# Reviewing minibinder substitutions against a DUF6950 family protein

The target is a DUF6950 family protein from Endozoicomonas, and the sequence used here may be a single domain of it. Its site combines a helix near the N-terminus with neighboring strands and loops.

Target sequence: MRNHNWHVDLAHFIEERRHRPFVWGEHDCCLFCADAAVLTCGTDPAEPYRGRYDDEPGAWQALKDYGDGTIAGAWSKCFDEIEVRQIQRGDVCLFEANPAAELPQARHACALSFGSRLWVVTPGDGGLRTLPLSSAVKAWRVE

Starting design, a 92-residue minibinder: NKKKKISVKQLKKVKKEFKKAYKEGNSDFLKNLFYALVSAYKDIIKESSKKEQKKVNDMLSKLDKLGENATDELYEKFFDKIIKIIIKELKK

The two are predicted to dock like this:
């Protein structure tokens, strides 16, 4: 039985990860959110891509090789898309992280909704950052 | 009852962690624990009186209206009131 503790487990998950540095293929924006989805509902939208990359070019190649080339496609394969105004705690969204990126799929990053904010792993060793819910441009119901 | 024992153990853990987060000024963890409590015990809160349910809803509405202006002290005050309601229902 899935424990009814997922709300508390997510609060701890975020706190445990607060200061963890960004690492492609281990702790990046998409794997952080996929780990949260596994914790809450046992479904892993990153499963085809785990162990397949260890840098940024490898991440985009893995999306092409094992999916449709997009982060959104990986999430839509597992979960229903919702309107951004419908985001609830535990849901995942995309926000526009790098609008200048040459590759269109590299312009967006994943964020986890919890505690009235979006939680994001960004490059560097500064840990998690937060964004307002209004930053979301595409979202999924994680259940 | 095993479900009540798990809920009480979780409640004691969340309370201890909340108070520690408050003392340390860890506002983000404080708020995350607050909303985790409310969500995790939503069904227990629904078993409380209509008056108590309205009180919880009014507190949540006030936090939503204040947004980032809601202080850690206000979250701590509301946490204490909500946890009393939850404890009362768990003892029934």
């Amino acid at each position: 039985m899935r424990n009814h503790n997922w709300h508390v487990d997510l609060a701890h998950f975020i706190e445990e990860r607060r200061h963890r540095p960004f690492v492609w293929g281990e702790h990046d924006c998409c794997l952080f959110c996929a780990d949260a989805a596994v914790l809450t509902c046992g479904t892993d939208p990153a499963e085809p891509y785990r162990g397949r990359y260890d840098d940024e070019p490898g991440a985009w190649q893995a999306l092409k090789d094992y999916g449709d080339g997009t982060i959104a496609g990986a999430w839509s394969k597992c979960f229903d898309e919702i309107e951004v105004r419908q985001i609830q705690r535990g849901d995942v969204c995309l926000f526009e992280a790098n609008p200048a990126a040459e590759l269109p799929q590299a312009r967006h990053a994943c964020a986890l909704s919890f505690g009235s904010r979006l939680w994001v792993v960004t490059p560097g060793d500064g840990g998690l950052r937060t964004l307002p819910l209004s930053s979301a441009v595409k979202a999924w119901r994680v259940e | 009852n095993k479900k009540k024992k798990i809920s009480v153990k979780q409640l004691k853990k969340v309370k201890k962690e909340f108070k520690k987060a408050y003392k340390e000024g860890n506002s983000d963890f404080l708020k995350n624990l607050f909303y985790a409590l409310v969500s995790a015990y939503k069904d227990i809160i629904k078993e409380s009186s209509k008056k108590e349910q309205k009180k919880v809803n009014d507190m949540l509405s006030k936090l939503d209206k204040l947004g980032e202006n809601a202080t850690d002290e206000l979250y701590e005050k509301f946490f204490d009131k909500i946890i009393k309601i939850i404890i009362k229902e768990l003892k029934k």

Nothing here comes from the lab: all structures and changes in binding are computational predictions. Each trial modifies the current lead, the best design so far, and is compared with it.

## Trial 1: Binder positions 17, 29 and 40

The binder receives lysine in place of Glu17, tyrosine in place of Phe29 and leucine in place of Ala40. Glu17, on its first helix, hydrogen-bonds to and packs against target His12. On its second helix, Phe29 rests on target His12 and Glu15, and Ala40 on target His7.

The combination is predicted to be severely damaging and is dropped. No reliable bound arrangement emerges, so the lost carboxylate and the added bulk are only possible causes.

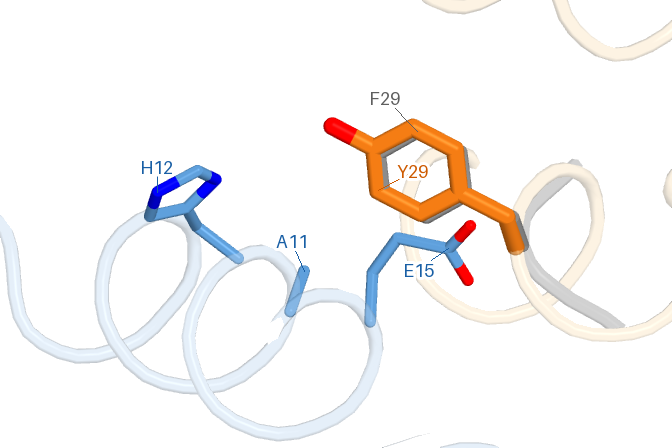
Tyrosine in place of binder Phe29, with the old side chain gray, the new one orange, and target Ala11, His12 and Glu15 blue. In every panel, a dashed line is a polar contact in that particular model; the text counts only contacts that most of the models share.

## Trial 2: Binder position 39

This trial puts aspartate in place of Ser39, a second-helix residue that packs against target His7.

The predicted effect is strongly positive, and the variant becomes the current lead. Asp39 keeps the His7 contact and also reaches target Arg89, packing against it and forming a salt bridge. The gain probably comes from giving this positively charged loop residue a negative partner.

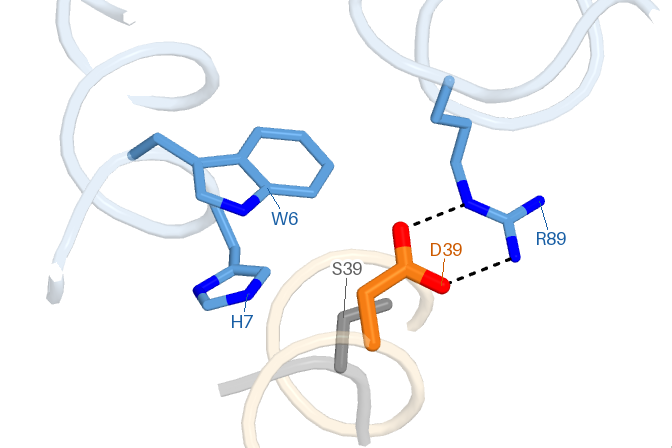
Aspartate in place of binder Ser39, with target Trp6, His7 and Arg89.

## Trial 3: Binder position 35

The substitution is aspartate in place of Tyr35, which extends from the second helix to lie against target Arg89, Gly115 and Ser116.

It is predicted to be highly damaging, so tyrosine stays. Asp35 forms a salt bridge with target Arg89, touches Gly115 and hydrogen-bonds to its backbone, while binder Asp39 gains a hydrogen bond to target His7. However, binder Gln10 leaves target Val8, and binder Glu68 loses its salt bridge with target Arg117. The new polar bonds apparently cannot replace the broad surface of a ring.

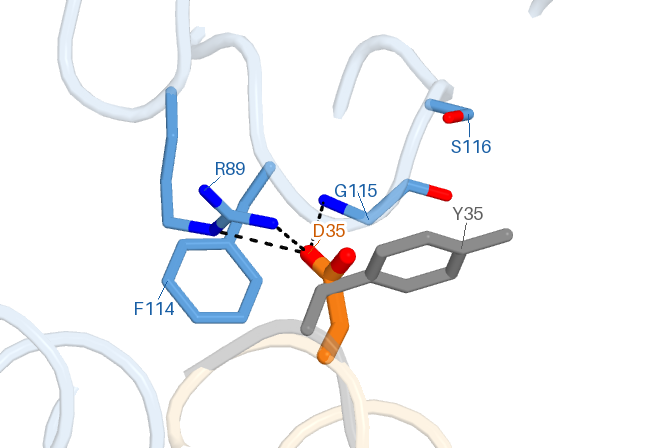
Aspartate in place of binder Tyr35, with target Arg89, Phe114, Gly115 and Ser116.

## Trial 4: Binder positions 39, 40 and 68

Here the binder has methionine in place of Asp39, arginine in place of Ala40 and lysine in place of Glu68. Asp39 and Ala40 both touch target His7. Asp39 also pairs with target Arg89, as the loop residue Glu68 does with target Arg117.

The predicted effect is strongly negative, and none of the three is kept. Met39 touches only His7, Lys68 finds no lasting partner, and binder Gln10 leaves target Val8. Arg40 packs on target His4 and hydrogen-bonds to Asn5. Losing two salt bridges is a plausible cause, though each substitution's share is unknown.

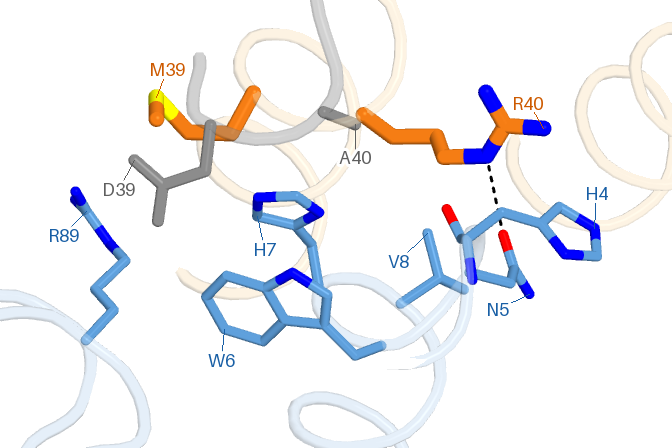
Methionine in place of binder Asp39 and arginine in place of Ala40, with target His4, Asn5, His7 and Arg89.

## Trial 5: Binder positions 17 and 39

Aspartate in place of Glu17 shortens the side chain that bonds to and packs on target His12. Serine in place of Asp39 restores the starting residue facing target His7 and Arg89.

Together they are predicted to be very damaging, and the current lead stands. Asp17 keeps the hydrogen bond without the packing, Ser39 touches only His7, and binder Glu68 separates from target Arg117. Given Trial 2, the missing salt bridge to Arg89 is the likeliest cause.

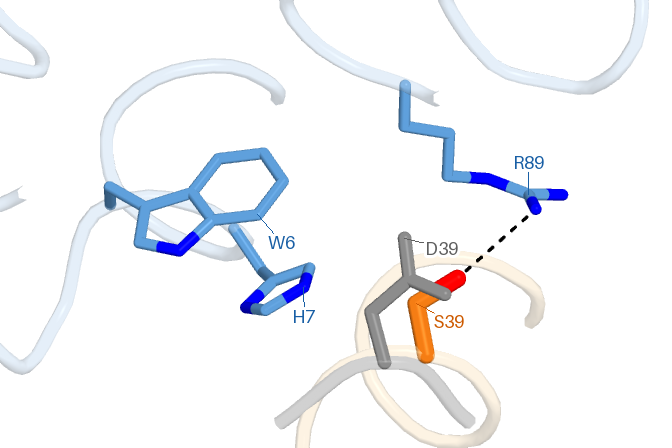
Serine in place of binder Asp39, with target Trp6, His7 and Arg89.

## Trial 6: Binder positions 29 and 36

The second helix takes methionine in place of Phe29 and valine in place of Ala36. In the current lead, Phe29 covers target Ala11, His12 and Glu15, while Ala36 sits against target His7 and Val8.

A large negative effect is predicted, and the pair is discarded. The complex is too uncertain to assign contacts. Flexible methionine may substitute poorly for a flat ring, or branched valine may crowd the target helix.

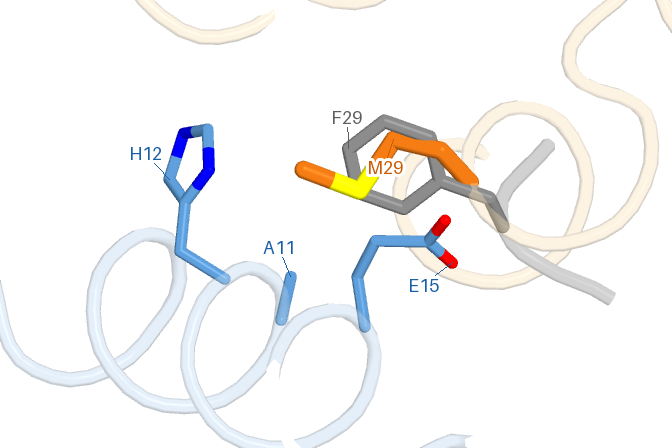
Methionine in place of binder Phe29, with target Ala11, His12 and Glu15.

## Trial 7: Binder positions 29, 35 and 36

This variant carries tyrosine in place of Phe29, glutamate in place of Tyr35 and serine in place of Ala36. The original residues pack, respectively, on target Ala11, His12 and Glu15; on Arg89, Gly115 and Ser116; and on His7 and Val8.

The set is predicted to be severely damaging and is rejected, with no dependable binding geometry. All three make packing positions more polar. The acid at position 35 echoes Trial 3, but cannot be singled out.

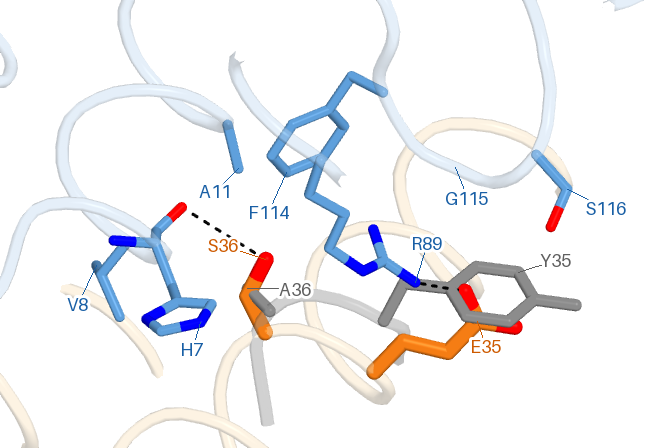
Serine in place of binder Ala36 and glutamate in place of Tyr35, with target His7, Val8, Arg89 and Gly115.

## Trial 8: Binder positions 39, 68 and 75

The substitutions are glutamate in place of Asp39, isoleucine in place of Glu68 and lysine in place of Tyr75. The two original acids pair with target Arg89 and Arg117, respectively. Tyr75, on the binder's fourth helix, has no persistent target contact.

The predicted effect is strongly negative, leaving the current lead unchanged. The binder cannot be placed with confidence. Isoleucine cannot form a salt bridge, and replacing Tyr75 might disturb the binder's own fold, but both explanations are conjecture.

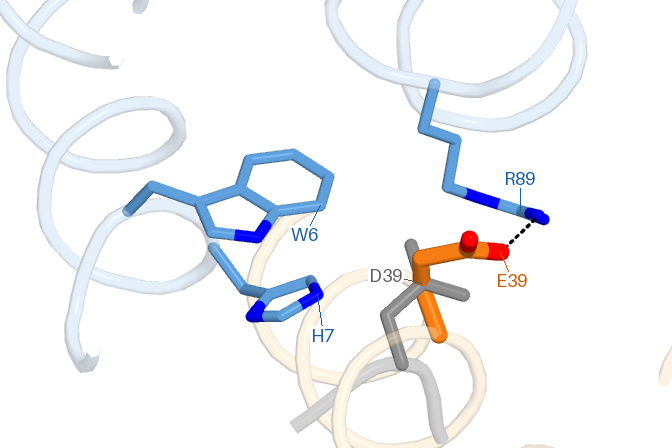
Glutamate in place of binder Asp39, with target Trp6, His7 and Arg89.

## Trial 9: Binder positions 40 and 68

The binder gets lysine in place of Ala40, which touches target His7, and aspartate in place of Glu68, which pairs with target Arg117.

This pair is predicted to be advantageous, and both enter the current lead. Lys40 retains the His7 packing and adds a hydrogen bond to target Asn5. Asp68 only grazes Arg117, and binder Gln10 comes away from target Val8. Lysine's reach into the target's N-terminal loop may supply the gain, although it is not tested alone, and arginine reaches Asn5 in the unsuccessful Trial 4.

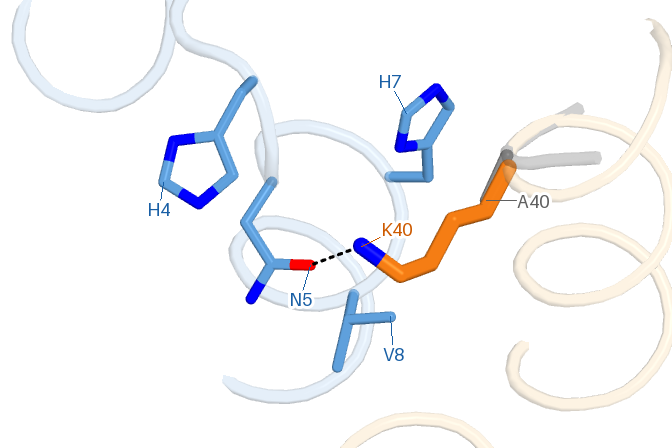
Lysine in place of binder Ala40, with target His4, Asn5, His7 and Val8.

## Trial 10: Binder positions 35 and 39

Lysine in place of Tyr35 comes with glutamate in place of Asp39. Both original residues contact target Arg89, with Tyr35 also covering Gly115 and Ser116, and Asp39 touching His7.

The variant is predicted to be highly damaging and is set aside. No trustworthy complex is available to inspect. Exchanging a ring for a positive charge beside Arg89 looks more disruptive than lengthening an acid, but this trial cannot separate them.

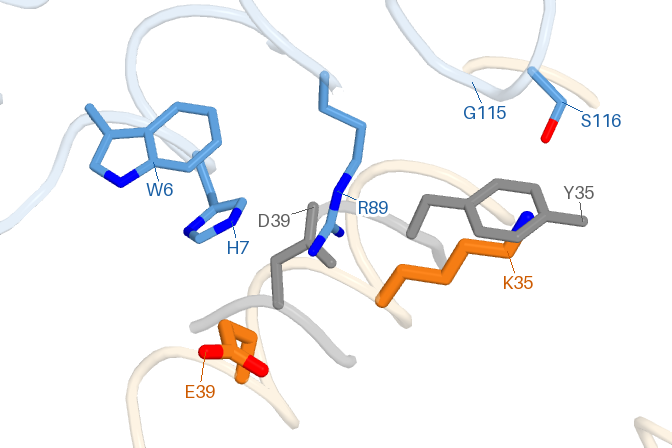
Glutamate in place of binder Asp39 and lysine in place of Tyr35, with target His7, Arg89, Gly115 and Ser116.

## Trial 11: Binder position 35

Phenylalanine in place of Tyr35 removes the hydroxyl from the ring lying against target Arg89, Gly115 and Ser116.

The substitution is predicted to be tolerated, with no real gain, so the current lead keeps tyrosine. Phe35 packs on the same three residues, suggesting that the ring does the work and the hydroxyl adds little.

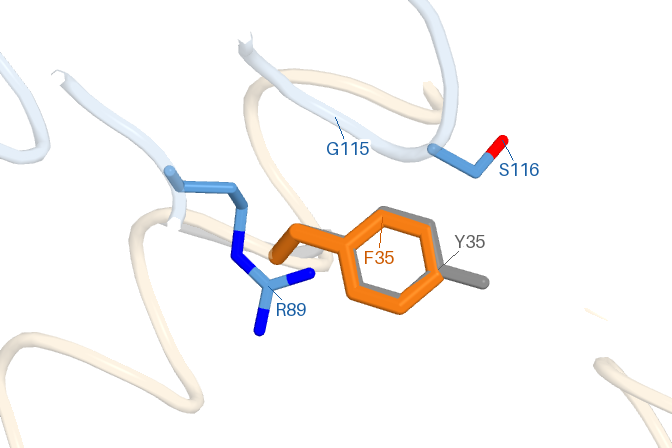
Phenylalanine in place of binder Tyr35, with target Arg89, Gly115 and Ser116.

## Trial 12: Binder positions 29 and 35

Two rings become branched aliphatic groups, with isoleucine in place of Phe29 and leucine in place of Tyr35. Phe29 rests on target Ala11, His12 and Glu15, and Tyr35 on target Arg89, Gly115 and Ser116.

The predicted effect is large and negative, and both rings stay. The variant has no convincing bound position. Hydrophobicity alone seems insufficient for at least one of these positions, where a flat shape may matter.

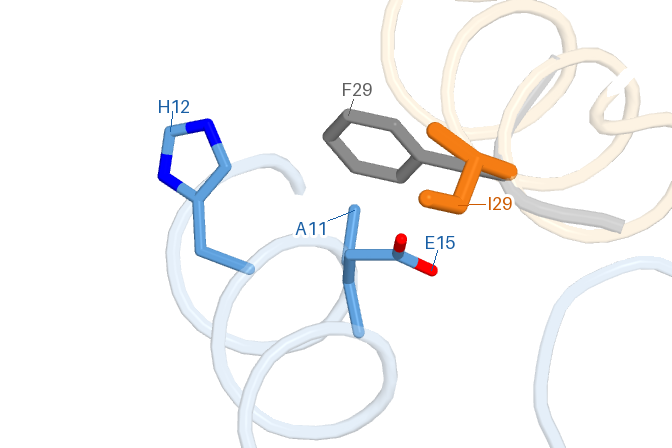
Isoleucine in place of binder Phe29, overlaid on the earlier design's pose, with target Ala11, His12 and Glu15.

## Trial 13: Binder position 36

This trial tests glutamine in place of Ala36, whose methyl group sits against target His7 and Val8.

On its own, the substitution is predicted to be severely damaging, and alanine remains. No reliable complex emerges. The helices probably approach too closely here for a larger, more polar residue, which would also fit the results for variants containing valine or serine.

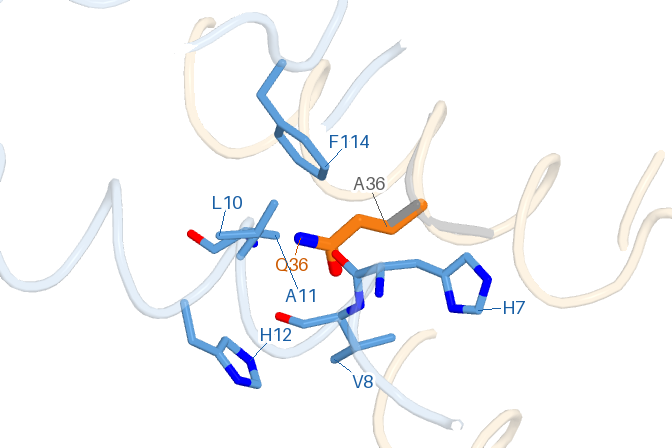
Glutamine in place of binder Ala36, overlaid on the earlier design's pose, with target His7, Val8, Ala11 and Phe114.

## Trial 14: Binder positions 8, 22 and 68

The binder takes methionine in place of its own Val8, phenylalanine in place of Tyr22 and glutamate in place of Asp68. The first two, on the first helix, make no sustained target contact, and Asp68 only brushes target Arg117.

The predicted effect is about neutral, and nothing is carried forward. Met8 and Phe22 stay off the interface. Glu68 restores the salt bridge with Arg117, while binder Val14 loses contact with target Val8. Either acid seems workable at position 68.

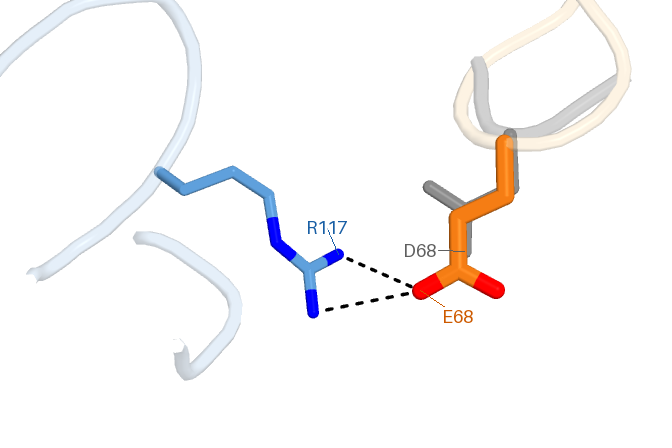
Glutamate in place of binder Asp68, with target Arg117.

## Trial 15: Binder position 39

Glutamate in place of Asp39 now appears alone, lengthening the acid that packs on target His7 and pairs with Arg89.

It is predicted to be tolerated without improving the current lead, which retains aspartate. Glu39 preserves both the packing and the salt bridge, and binder Asn32 gains contact with target Ala11. Charge appears to matter more than length, so the losses in Trials 8 and 10 probably involve the accompanying substitutions.

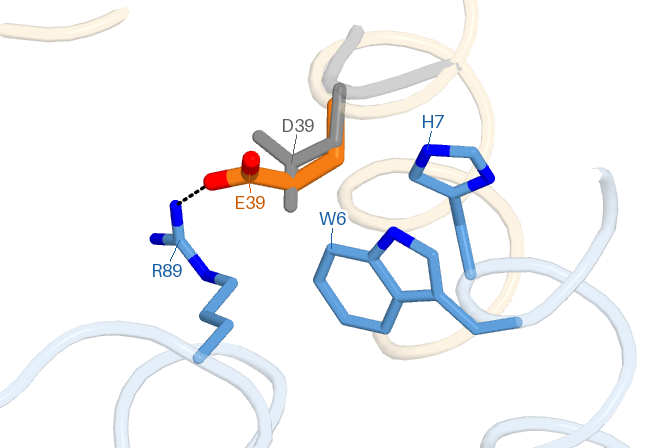
Glutamate in place of binder Asp39, with target Trp6, His7 and Arg89.

## Trial 16: Binder positions 10, 15 and 17

The first helix receives glutamate in place of Gln10, tyrosine in place of Lys15 and aspartate in place of Glu17. Gln10 has marginal contact with target His4, Lys15 has no regular target partner, and Glu17 bonds to and packs on target His12.

The predicted effect is positive, and all three join the current lead. Glu10 hydrogen-bonds to His4, Tyr15 stays off the interface, and Asp17 keeps only the hydrogen bond to His12. A carboxylate is a good acceptor for histidine, making Glu10 a plausible but unproven source of the gain. Asp17's presence here also supports attributing the loss in Trial 5 to binder Ser39.

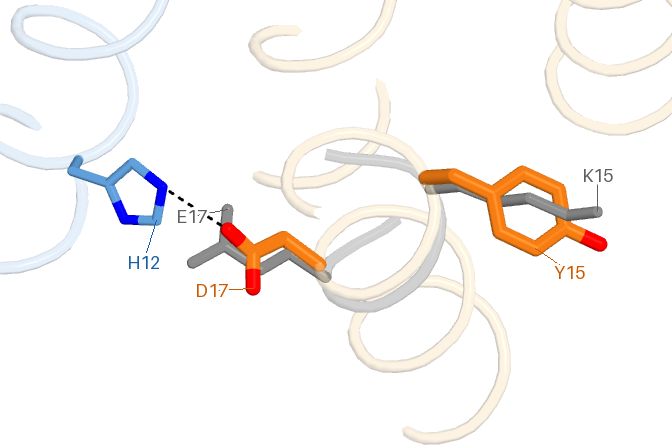
Aspartate in place of binder Glu17 and tyrosine in place of Lys15, with target His12.

## Trial 17: Binder position 35

The sole substitution is lysine in place of Tyr35, the ring covering target Arg89, Gly115 and Ser116.

It is predicted to be highly damaging and is not kept. Lys35 contacts only Gly115, packing on it and hydrogen-bonding to its backbone. Binder Asp28 gains packing on target Arg18, but Asp39 stops packing on target Arg89. Binder Asp68 also loses the salt bridge it makes with target Arg117 in the current lead. Since aspartate fares badly too, the missing ring is a likelier common cause than either charge.

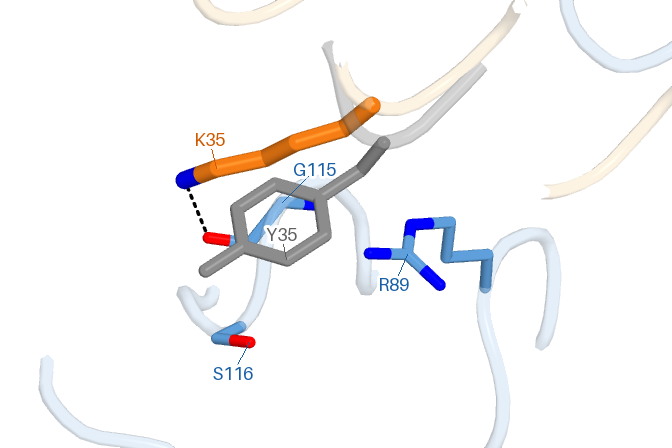
Lysine in place of binder Tyr35, with target Arg89, Gly115 and Ser116.

## The resulting design

The best design is the lead from Trial 16, which differs from the start by binder Glu10, Tyr15, Asp17, Asp39, Lys40 and Asp68. Its interface is confidently modelled, and its predicted binding is much better than the starting design's.

Final sequence: NKKKKISVKELKKVYKDFKKAYKEGNSDFLKNLFYALVDKYKDIIKESSKKEQKKVNDMLSKLDKLGDNATDELYEKFFDKIIKIIIKELKK

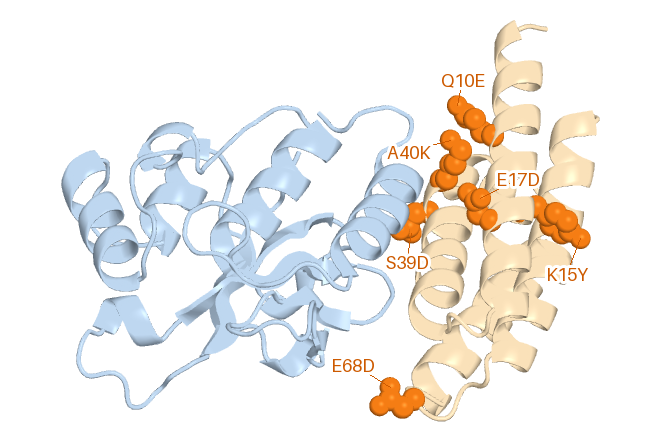
The final complex, with the target pale blue, the binder pale orange and side chains that differ from the start as orange spheres.

## What this target wants from a binder

The predictions favor an interface built around the binder's second helix, with three well-supported features. Position 39 needs aspartate or glutamate to pair with target Arg89. Position 35 needs tyrosine or phenylalanine across target Arg89, Gly115 and Ser116. Position 36 is best left as alanine against target His7 and Val8. Binder Phe29, on target Ala11, His12 and Glu15, also looks worth keeping, although it is only ever replaced in combinations.

Around this core, the favored designs offer polar partners, whose individual value is less certain. Binder Glu10 meets target His4, an acid at 17 meets His12, Lys40 reaches His4 and Asn5, and an acid at 68 faces Arg117. Binder Val14, Asn26, Asp28 and Asn32 go untested; they contact target Val8, Glu15, Arg18 and Trp119, and Ala11 and Phe114, respectively.

The predictions argue against enlarging binder position 36, removing the negative charge at 39, or trading the ring at 35 for a charged side chain, even one that makes new polar bonds.